Nanobody replacements against the bacterial nickel metallochaperone HypA

Target, HypA: MHESAMMKNLVRQIDDVATREGAKSVVSISVWLGALSHFTPEHFVEHFREDAKGSLAEGAEVKFEVSNDTQDPKAQDAVLVAVEVSED

Starting nanobody (both chains numbered sequentially): QVQLQESGGGLVQAGGSLRLSCAASGSRLIVFRMTWYRQAPGKQREWVATMISGYSKSYASSVEGRFTLSRDNAKNTVYLQMNSLKPEDTAVYYCNLSLLGEDYWGQGTQVTVSS

A model of the two together, with the target as the first chain:
């Protein structure tokens, strides 16, 4: 539930940004994974691939920064840090 | 790759204001995280403020309430509005993007606050 809602919000954020920029596709996204987010990179990609179907984010490469700091205020979150887009 | 350019520094009297800009260029990379640091002569570089667009803004206690981060909807320019400036704010100000284990730095912009 929490992971699914987090993923849907993240995909929405990516789609909104790419649409606002007039992009034809998203080439990659960069995601910071909090220490308590309950995602591994592999688990994140599985959920992302499913939720991104039908959006501009479909097929995007996912790049990770993985935190080990359980005291970080964002430790429970997956945070979008960058999006690379293409007009082609 | 990504190139960062600071601007807006200068000489101002105590109590005055300046607005610094950090512009990112050189790719179709839309960045959401941008950080300001500053370094006074003979001191270590210190964190000033971090923005993650659409998520959070945070400030060092020494500048909170006086400095404000904002971003243009074009997304690759972040501003640092500096109000109520004090002589101790005198430093070279740098913007930084840390992404995927790499750090990108601008050349810095000098801010000098006179008594």
């Amino acid at each position: 539930m929490h992971e699914s809602a987090m993923m849907k919000n993240l995909v929405r954020q990516i789609d909104d940004v790419a649409t606002r920029e007039g992009a034809k596709s998203v080439v990659s996204i960069s995601v910071w994974l909090g220490a308590l987010s309950h995602f591994t990179p592999e688990h994140f990609v599985e959920h992302f691939r499913e939720d991104a179907k039908g959006s501009l984010a479909e097929g995007a490469e996912v790049k990770f920064e993985v935190s080990n700091d359980t005291q970080d205020p964002k430790a429970q979150d997956a945070v979008l840090v960058a999006v690379e887009v293409s007009e082609d | 790759q990504v190139q960062l350019q600071e601007s807006g520094g200068g000489l101002v009297q105590a109590g005055g204001s300046l607005r610094l800009s950090c512009a990112a260029s050189g790719s179709r990379l839309i960045v959401f995280r941008m950080t300001w640091y500053r370094q006074a002569p003979g001191k270590q570089r210190e964190w000033v403020a971090t923005m993650i667009s659409g998520y959070s803004k945070s400030y060092a206690s020494s500048v909170e309430g006086r400095f404000t981060l904002s971003r243009d909807n074009a997304k690759n320019t972040v501003y640092l509005q500096m109000n109520s400036l004090k002589p101790e704010d005198t430093a070279v100000y740098y913007c930084n993007l840390s992404l995927l284990g790499e750090d990108y730095w601008g050349q810095g912009t000098q801010v000098t606050v006179s008594s």

Nothing was tested at the bench; all structures and effects on binding are a model's predictions.

The first mutant changed isoleucine 30 to serine and phenylalanine 32 to glycine in the nanobody's CDR1, and was expected to be a far weaker binder. Ile30 had rested on the target's Val17, Glu21 and Val85, and Phe32 on its Val17 and Leu80 through Val83. No reliable pose emerged, probably because so much hydrophobic surface was gone. The starting design remained the incumbent, the best so far.

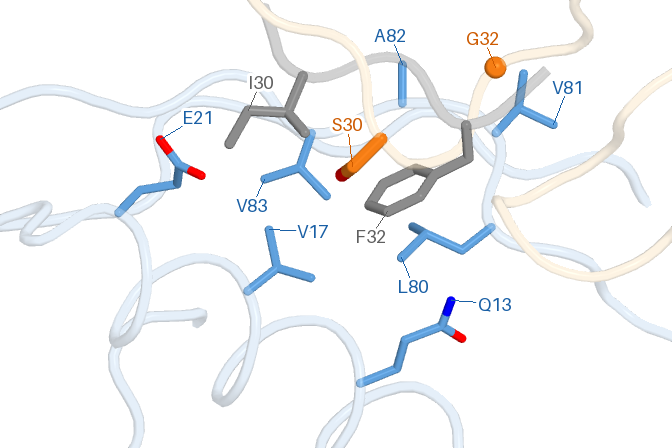
Isoleucine 30 to serine and phenylalanine 32 to glycine, overlaid on the earlier pose near target Val17 and Val83, with old side chains gray, new ones orange and target residues blue. In every panel, a dashed line is a polar contact in that particular model; only those that persist from model to model count as bonds in the text.

Changing isoleucine 52 to phenylalanine in CDR2 improved predicted binding. Both side chains lay against target Lys74, whose long aliphatic stem may suit a flat ring. Nearby, the nanobody's Arg33 traded its salt bridge with target Glu65 for contact with target Trp32 and a backbone hydrogen bond to Val81, while its Ser53 settled onto target Leu80. This mutant became the incumbent.

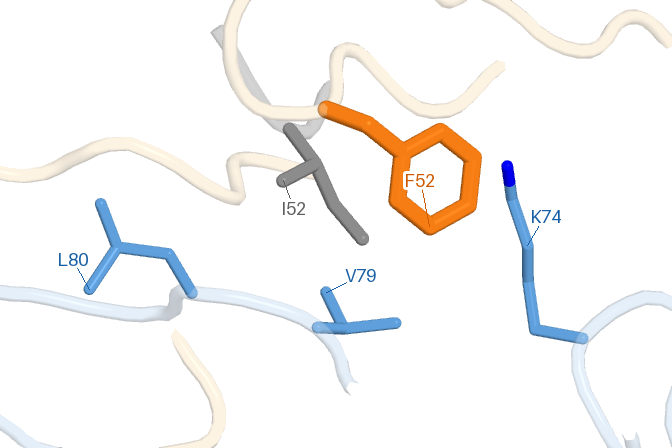
Isoleucine 52 to phenylalanine, beside target Lys74, Val79 and Leu80.

Glycine 54 to methionine, with glycine 101 to alanine, was predicted to diminish binding. Gly54 in CDR2 and Gly101 in CDR3 had made backbone hydrogen bonds to target Gln13 and Glu65, respectively. Met54 only grazed Gln13, Ala101 had no lasting contact, and the rearrangement around Phe52 was reversed. Either replacement could have been responsible.

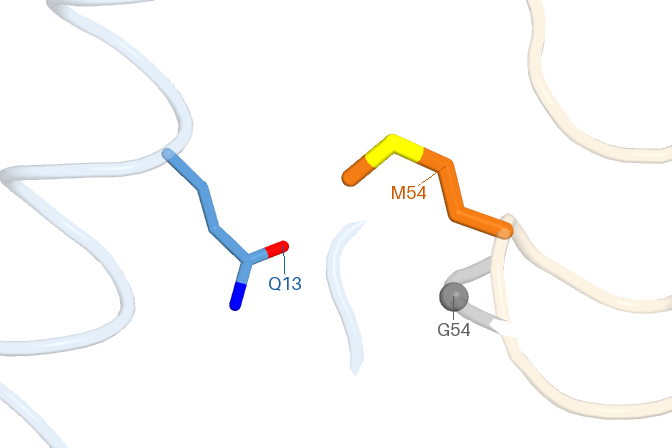
Glycine 54 to methionine near target Gln13, with the old binder overlaid on the new pose.

With arginine 28 to tyrosine and leucine 99 to lysine, predicted binding was sharply reduced. Arg28 in CDR1 had paired its backbone with target Val85 and formed a salt bridge with Glu87, while Leu99 in CDR3 had covered target Val81. A charge beside that valine may be costly, but the mutant could not be placed with confidence.

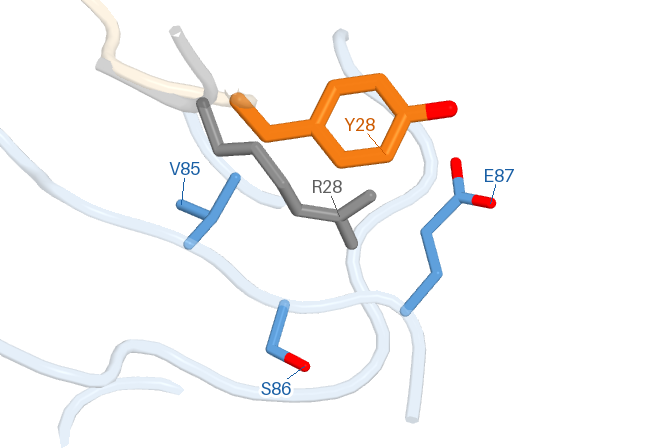
Arginine 28 to tyrosine, near target Val85, Ser86 and Glu87.

Arginine 28 to isoleucine, on its own, was expected to give a much weaker binder. Again there was no dependable pose. Isoleucine cannot form a salt bridge with target Glu87, and its branched bulk might also crowd the backbone pairing at target Val85.

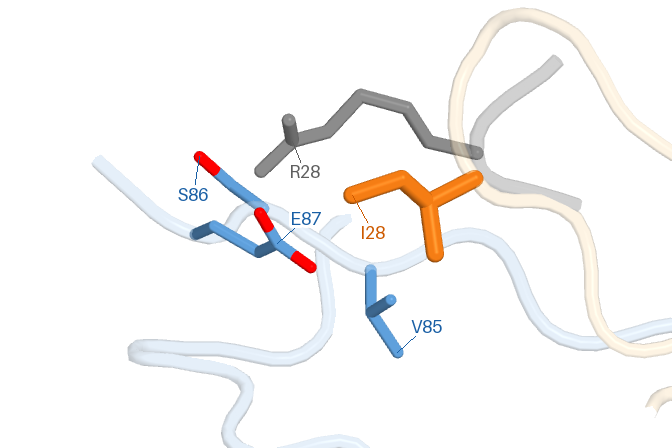
Arginine 28 to isoleucine, near target Val85, Ser86 and Glu87.

Combining phenylalanine 32 to leucine with glycine 54 to leucine left predicted binding about the same. Leu32 covered less than the ring had, but still reached target Val17 and Leu80 and kept the backbone bond to Val81. Leu54 swapped glycine's hydrogen bond for side-chain contact with target Gln13 and Val17, so position 54 had room for bulk. The incumbent stayed.

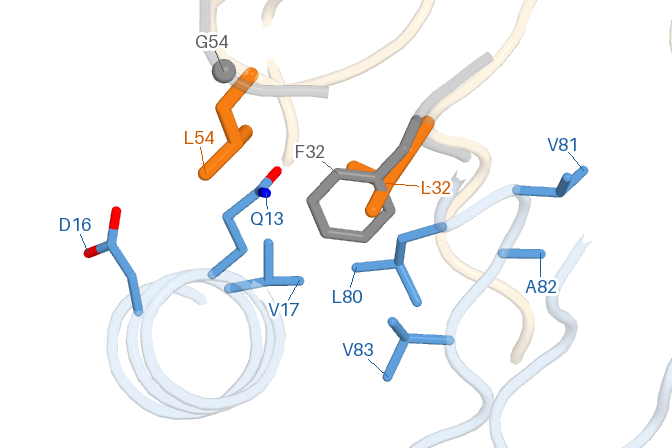
Phenylalanine 32 to leucine and glycine 54 to leucine, around target Gln13, Val17 and Leu80.

Phenylalanine 32 to leucine, now with serine 53 to alanine, also left predicted binding essentially unchanged and was not kept. Leu32 behaved as before, and Ala53 stayed on target Leu80 without serine's hydrogen bond to Gln13. The nanobody also lost Gly54's bond to target Gln13 and Arg28's salt bridge to target Glu87, suggesting that these polar contacts were dispensable.

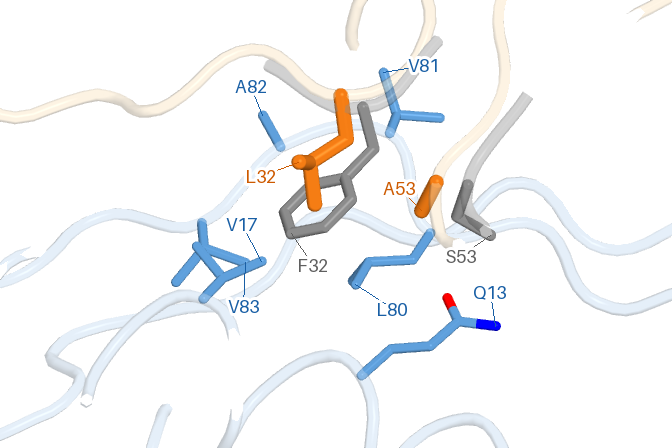
Phenylalanine 32 to leucine and serine 53 to alanine, around target Gln13, Val17 and Leu80.

The pairing of arginine 28 to glycine and tyrosine 55 to asparagine was predicted to boost binding. Gly28 gave up the salt bridge to target Glu87 but kept the backbone bond to Val85, so charge loss alone probably did not explain the isoleucine result. In CDR2, neither the incumbent's Tyr55 nor the new Asn55 touched the target consistently. No added contact explained the gain, and both replacements entered the incumbent.

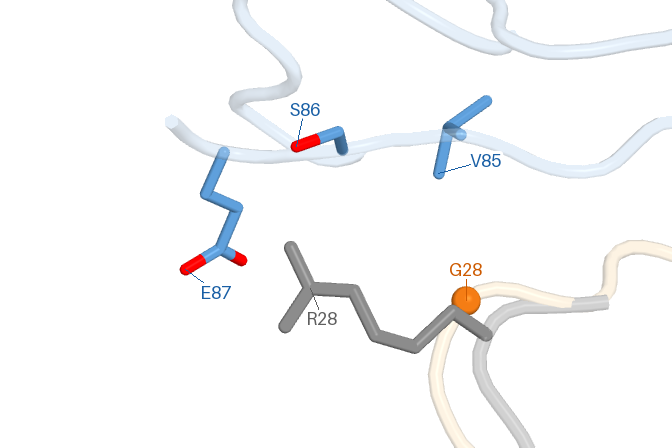
Arginine 28 to glycine, near target Val85, Ser86 and Glu87.

Isoleucine 30 to valine plus phenylalanine 52 to histidine made for an expected far weaker binder. Ile30 had spanned target Val17, Glu21, Val83 and Val85, and Phe52 had by now reached target Val79 as well as Lys74. No trustworthy pose was found. The shorter side chain and the more polar ring could each have loosened a hydrophobic contact.

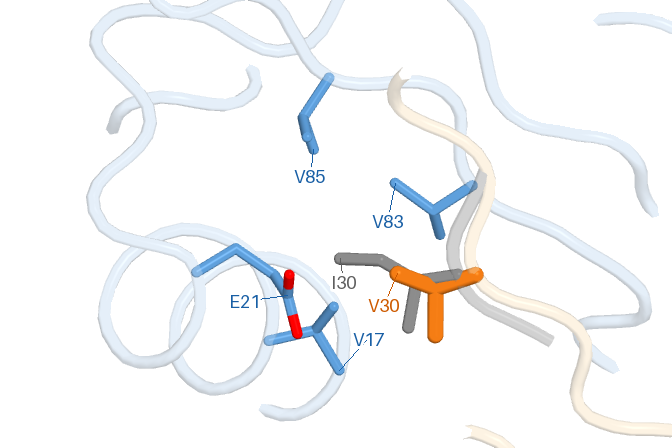
Isoleucine 30 to valine, among target Val17, Glu21, Val83 and Val85.

Predicted binding dropped steeply with leucine 29 to lysine and leucine 100 to methionine. Position 29 in CDR1 only skimmed the target either way. In CDR3, Leu100 had lain on target Ser30, Lys63 and Phe64; methionine left Ser30 and gained contact and a backbone bond with Glu65. The nanobody's Gly54 lost its bond to target Gln13, but these modest shifts hardly accounted for the drop.

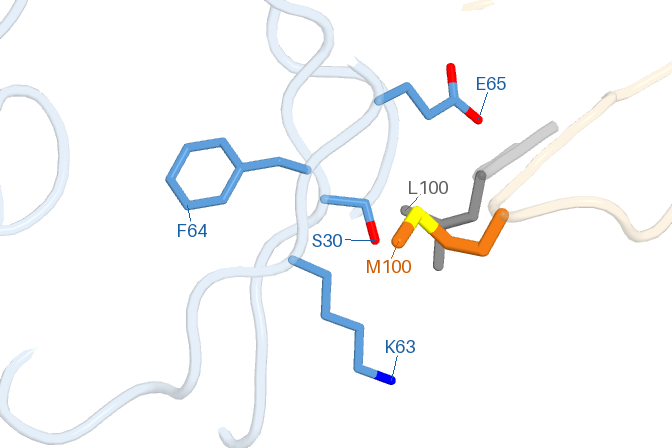
Leucine 100 to methionine, by target Ser30, Lys63, Phe64 and Glu65.

Glycine 28 to proline together with leucine 100 to serine was predicted to diminish binding greatly. Pro28 kept the backbone bond to target Val85 and leaned on that residue, whereas Ser100 only brushed the surface leucine had covered. Lost coverage and a stiffened CDR1 were both plausible causes.

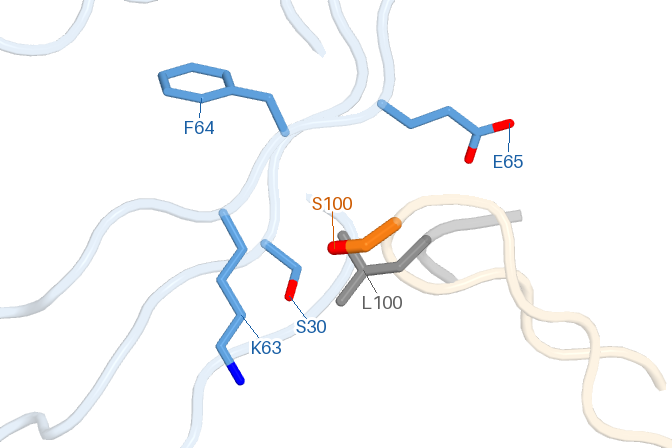
Leucine 100 to serine, by target Ser30, Lys63, Phe64 and Glu65.

A mutant carrying valine 31 to arginine and leucine 100 to isoleucine was expected to be a much weaker binder. Val31 in CDR1 had made only glancing contact with target Val81 and Ala82. The pose became uncertain, so a long charged side chain within the paired stretch and altered branching near target Lys63 both remained suspects.

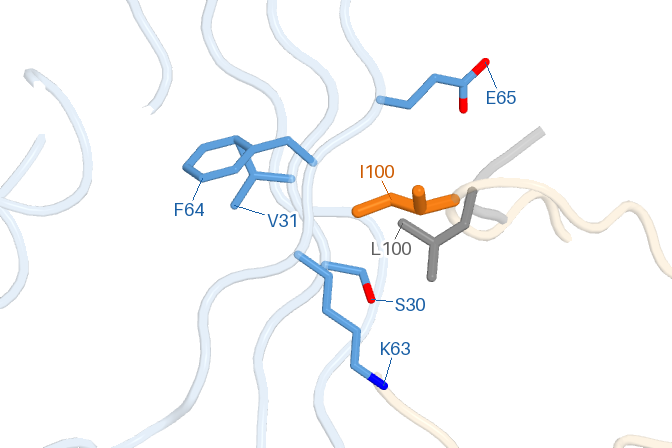
Leucine 100 to isoleucine, overlaid on the earlier pose by target Ser30, Lys63 and Phe64.

Arginine 33 to serine, alone in CDR1, greatly reduced predicted binding. Serine kept the contact and backbone bond with target Val81 and even added a hydrogen bond to the backbone of Leu80. However, it lost arginine's contact with target Trp32, and the nanobody's Phe32 slipped off target Val81. The long side chain apparently supplied packing that an extra hydrogen bond could not replace.

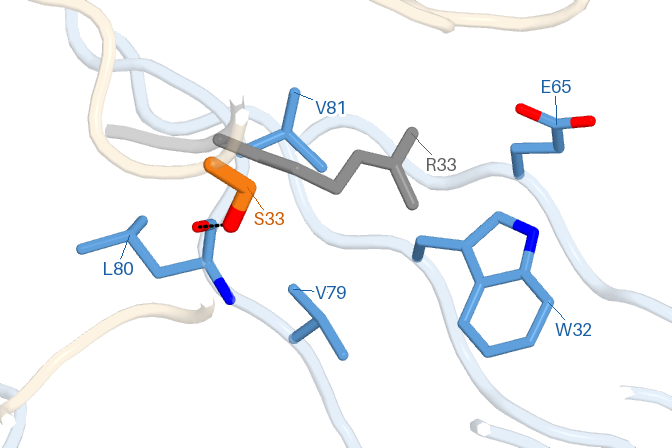
Arginine 33 to serine, near target Trp32, Leu80 and Val81.

Methionine 34 to leucine with serine 58 to aspartate was expected to yield a stronger binder. Position 34, in CDR1, had no persistent target contact before or after. In CDR2, Asp58 came just within reach of target Lys74, which serine had not steadily touched. Charge attraction or better packing inside the nanobody might have helped, though the contacts said little. The pair was carried forward in the new incumbent.

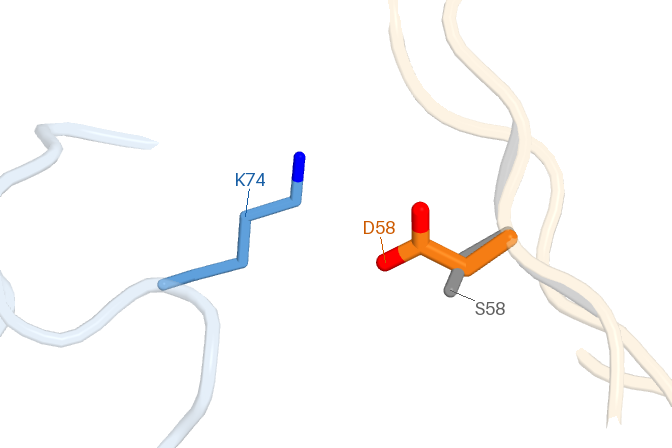
Serine 58 to aspartate, near target Lys74.

Predicted binding was reduced by leucine 99 to tyrosine. The ring lay on target Ser30 and Ala82 instead of Val81. The nanobody's Leu100 then lost target Ser30 and Phe64, and its Gly101 lost the bond to target Glu65, as though the larger residue had displaced its CDR3 neighbors.

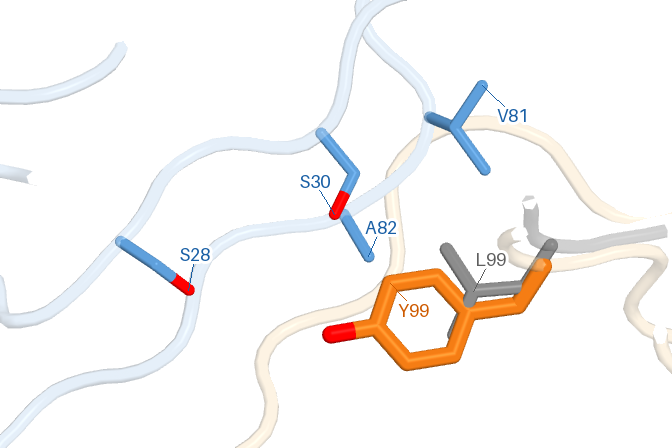
Leucine 99 to tyrosine, near target Ser30, Val81 and Ala82.

Glycine 28 to leucine and isoleucine 30 to valine together were predicted to diminish binding severely. The backbone bonds to target Val85 and Val83 survived, but Leu28 added no packing, and Val30 rested only on target Val17, losing side-chain contact with Glu21, Val83 and Val85. Valine seemed too short for this site, although it was never tried alone.

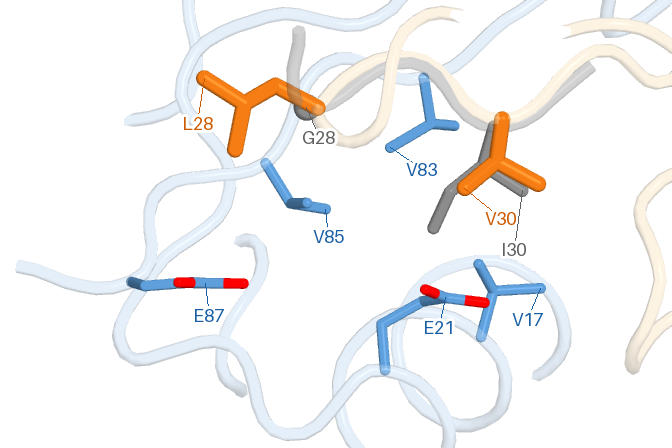
Glycine 28 to leucine and isoleucine 30 to valine, near target Val17, Val83 and Val85.

Serine 27 to alanine alongside leucine 29 to alanine gave an expected far weaker binder. Ser27 had only grazed target Glu84, and Leu29 target Ala82 and Val83; the alanines touched even less. Such faint contacts did not explain the loss. Since both mutants that replaced Leu29 fared badly, it may have supported the shape of CDR1.

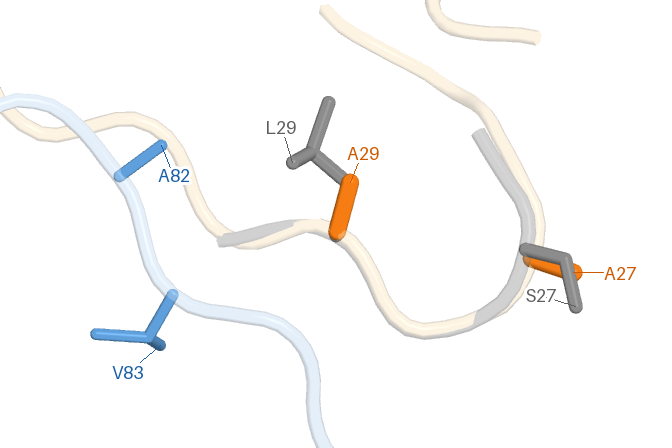
Serine 27 to alanine and leucine 29 to alanine, near target Ala82 and Val83.

With phenylalanine 52 to leucine and leucine 100 to asparagine, predicted binding was roughly unchanged. Leu52 made only light contact with target Lys74 and Val79. Asn100 stayed against target Lys63 and hydrogen-bonded to target Ser30, perhaps offsetting lost packing with a polar group on a leucine-sized frame. The incumbent was retained.

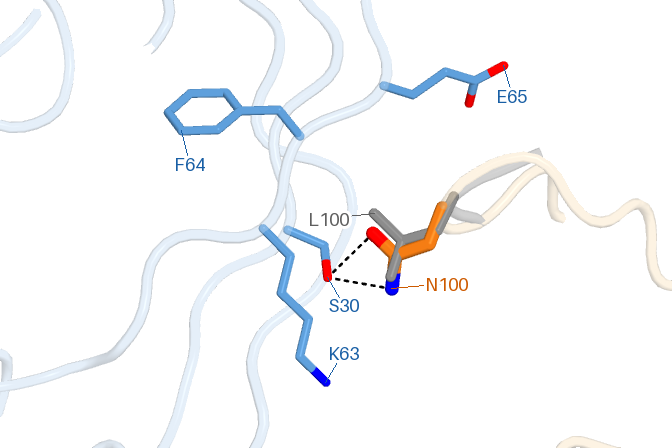
Leucine 100 to asparagine, by target Ser30, Lys63 and Phe64.

Phenylalanine 52 to leucine, this time with glycine 101 to arginine, was predicted to diminish binding substantially. Leu52 held target Lys74 but not Val79, and Arg101 lost the backbone bond to target Glu65 without forming a salt bridge. The nanobody's Ile30 and Gly54 also lost contacts with target Val83 and Gln13, respectively. Because Leu52 had been tolerated in the previous mutant, arginine was the likelier cause.

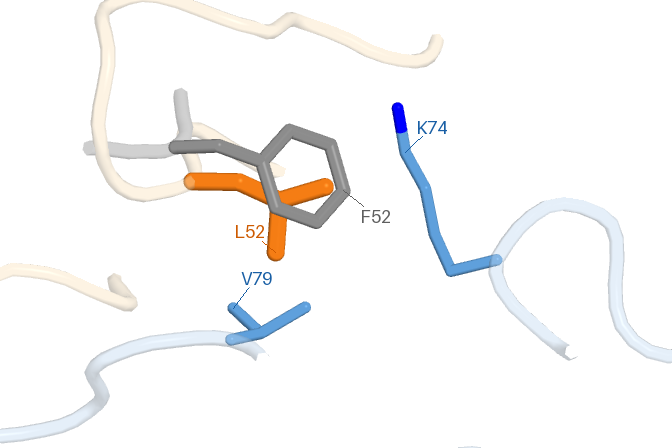
Phenylalanine 52 to leucine, beside target Lys74 and Val79.

The best design overall carried arginine 28 to glycine, methionine 34 to leucine, isoleucine 52 to phenylalanine, tyrosine 55 to asparagine and serine 58 to aspartate. It had a confidently modelled interface and was expected to be a far stronger binder than the start.

Final nanobody: QVQLQESGGGLVQAGGSLRLSCAASGSGLIVFRLTWYRQAPGKQREWVATMFSGNSKDYASSVEGRFTLSRDNAKNTVYLQMNSLKPEDTAVYYCNLSLLGEDYWGQGTQVTVSS

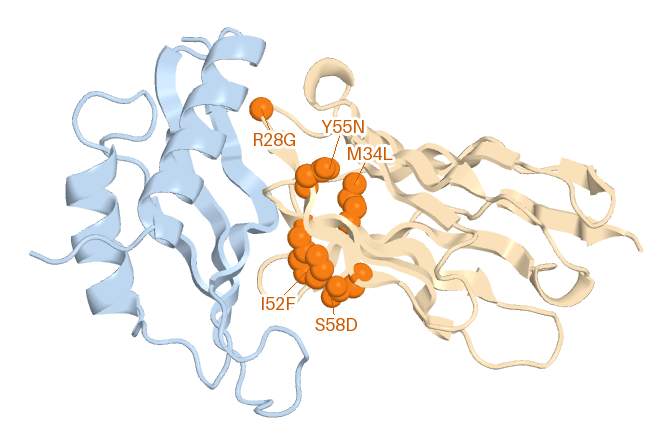
The final complex, with the target pale blue, the nanobody pale orange and side chains that differ from the start as orange spheres.

The predictions favored a nanobody whose CDR1 backbone paired with the target strand at Val81, Val83 and Val85, with hydrophobic side chains reaching toward the helix at target Val17. That meant isoleucine at nanobody position 30 and phenylalanine at 32, where leucine was tolerated. Position 33 did much better with arginine than with serine. Position 28 did best as glycine and needed no salt bridge.

In CDR2, the predictions favored phenylalanine at 52 against target Lys74 and Val79, the only gain traced to a single replacement, while 53 and 54 allowed some variation. Leu34, Asn55 and Asp58 were supported only as members of pairs. In CDR3, they favored Leu99 on target Val81, leucine or possibly asparagine at 100 by target Ser30 and Lys63, and Gly101 with its backbone bonded to target Glu65.

The clearest things to avoid were isoleucine at 28, serine at 33 and tyrosine at 99. Paired replacements also argued against other bulky hydrophobic residues or proline at 28, shortening Ile30, stripping the side chain from 32, adding positive charge at 31 or 99, and replacing Leu29 or Gly101.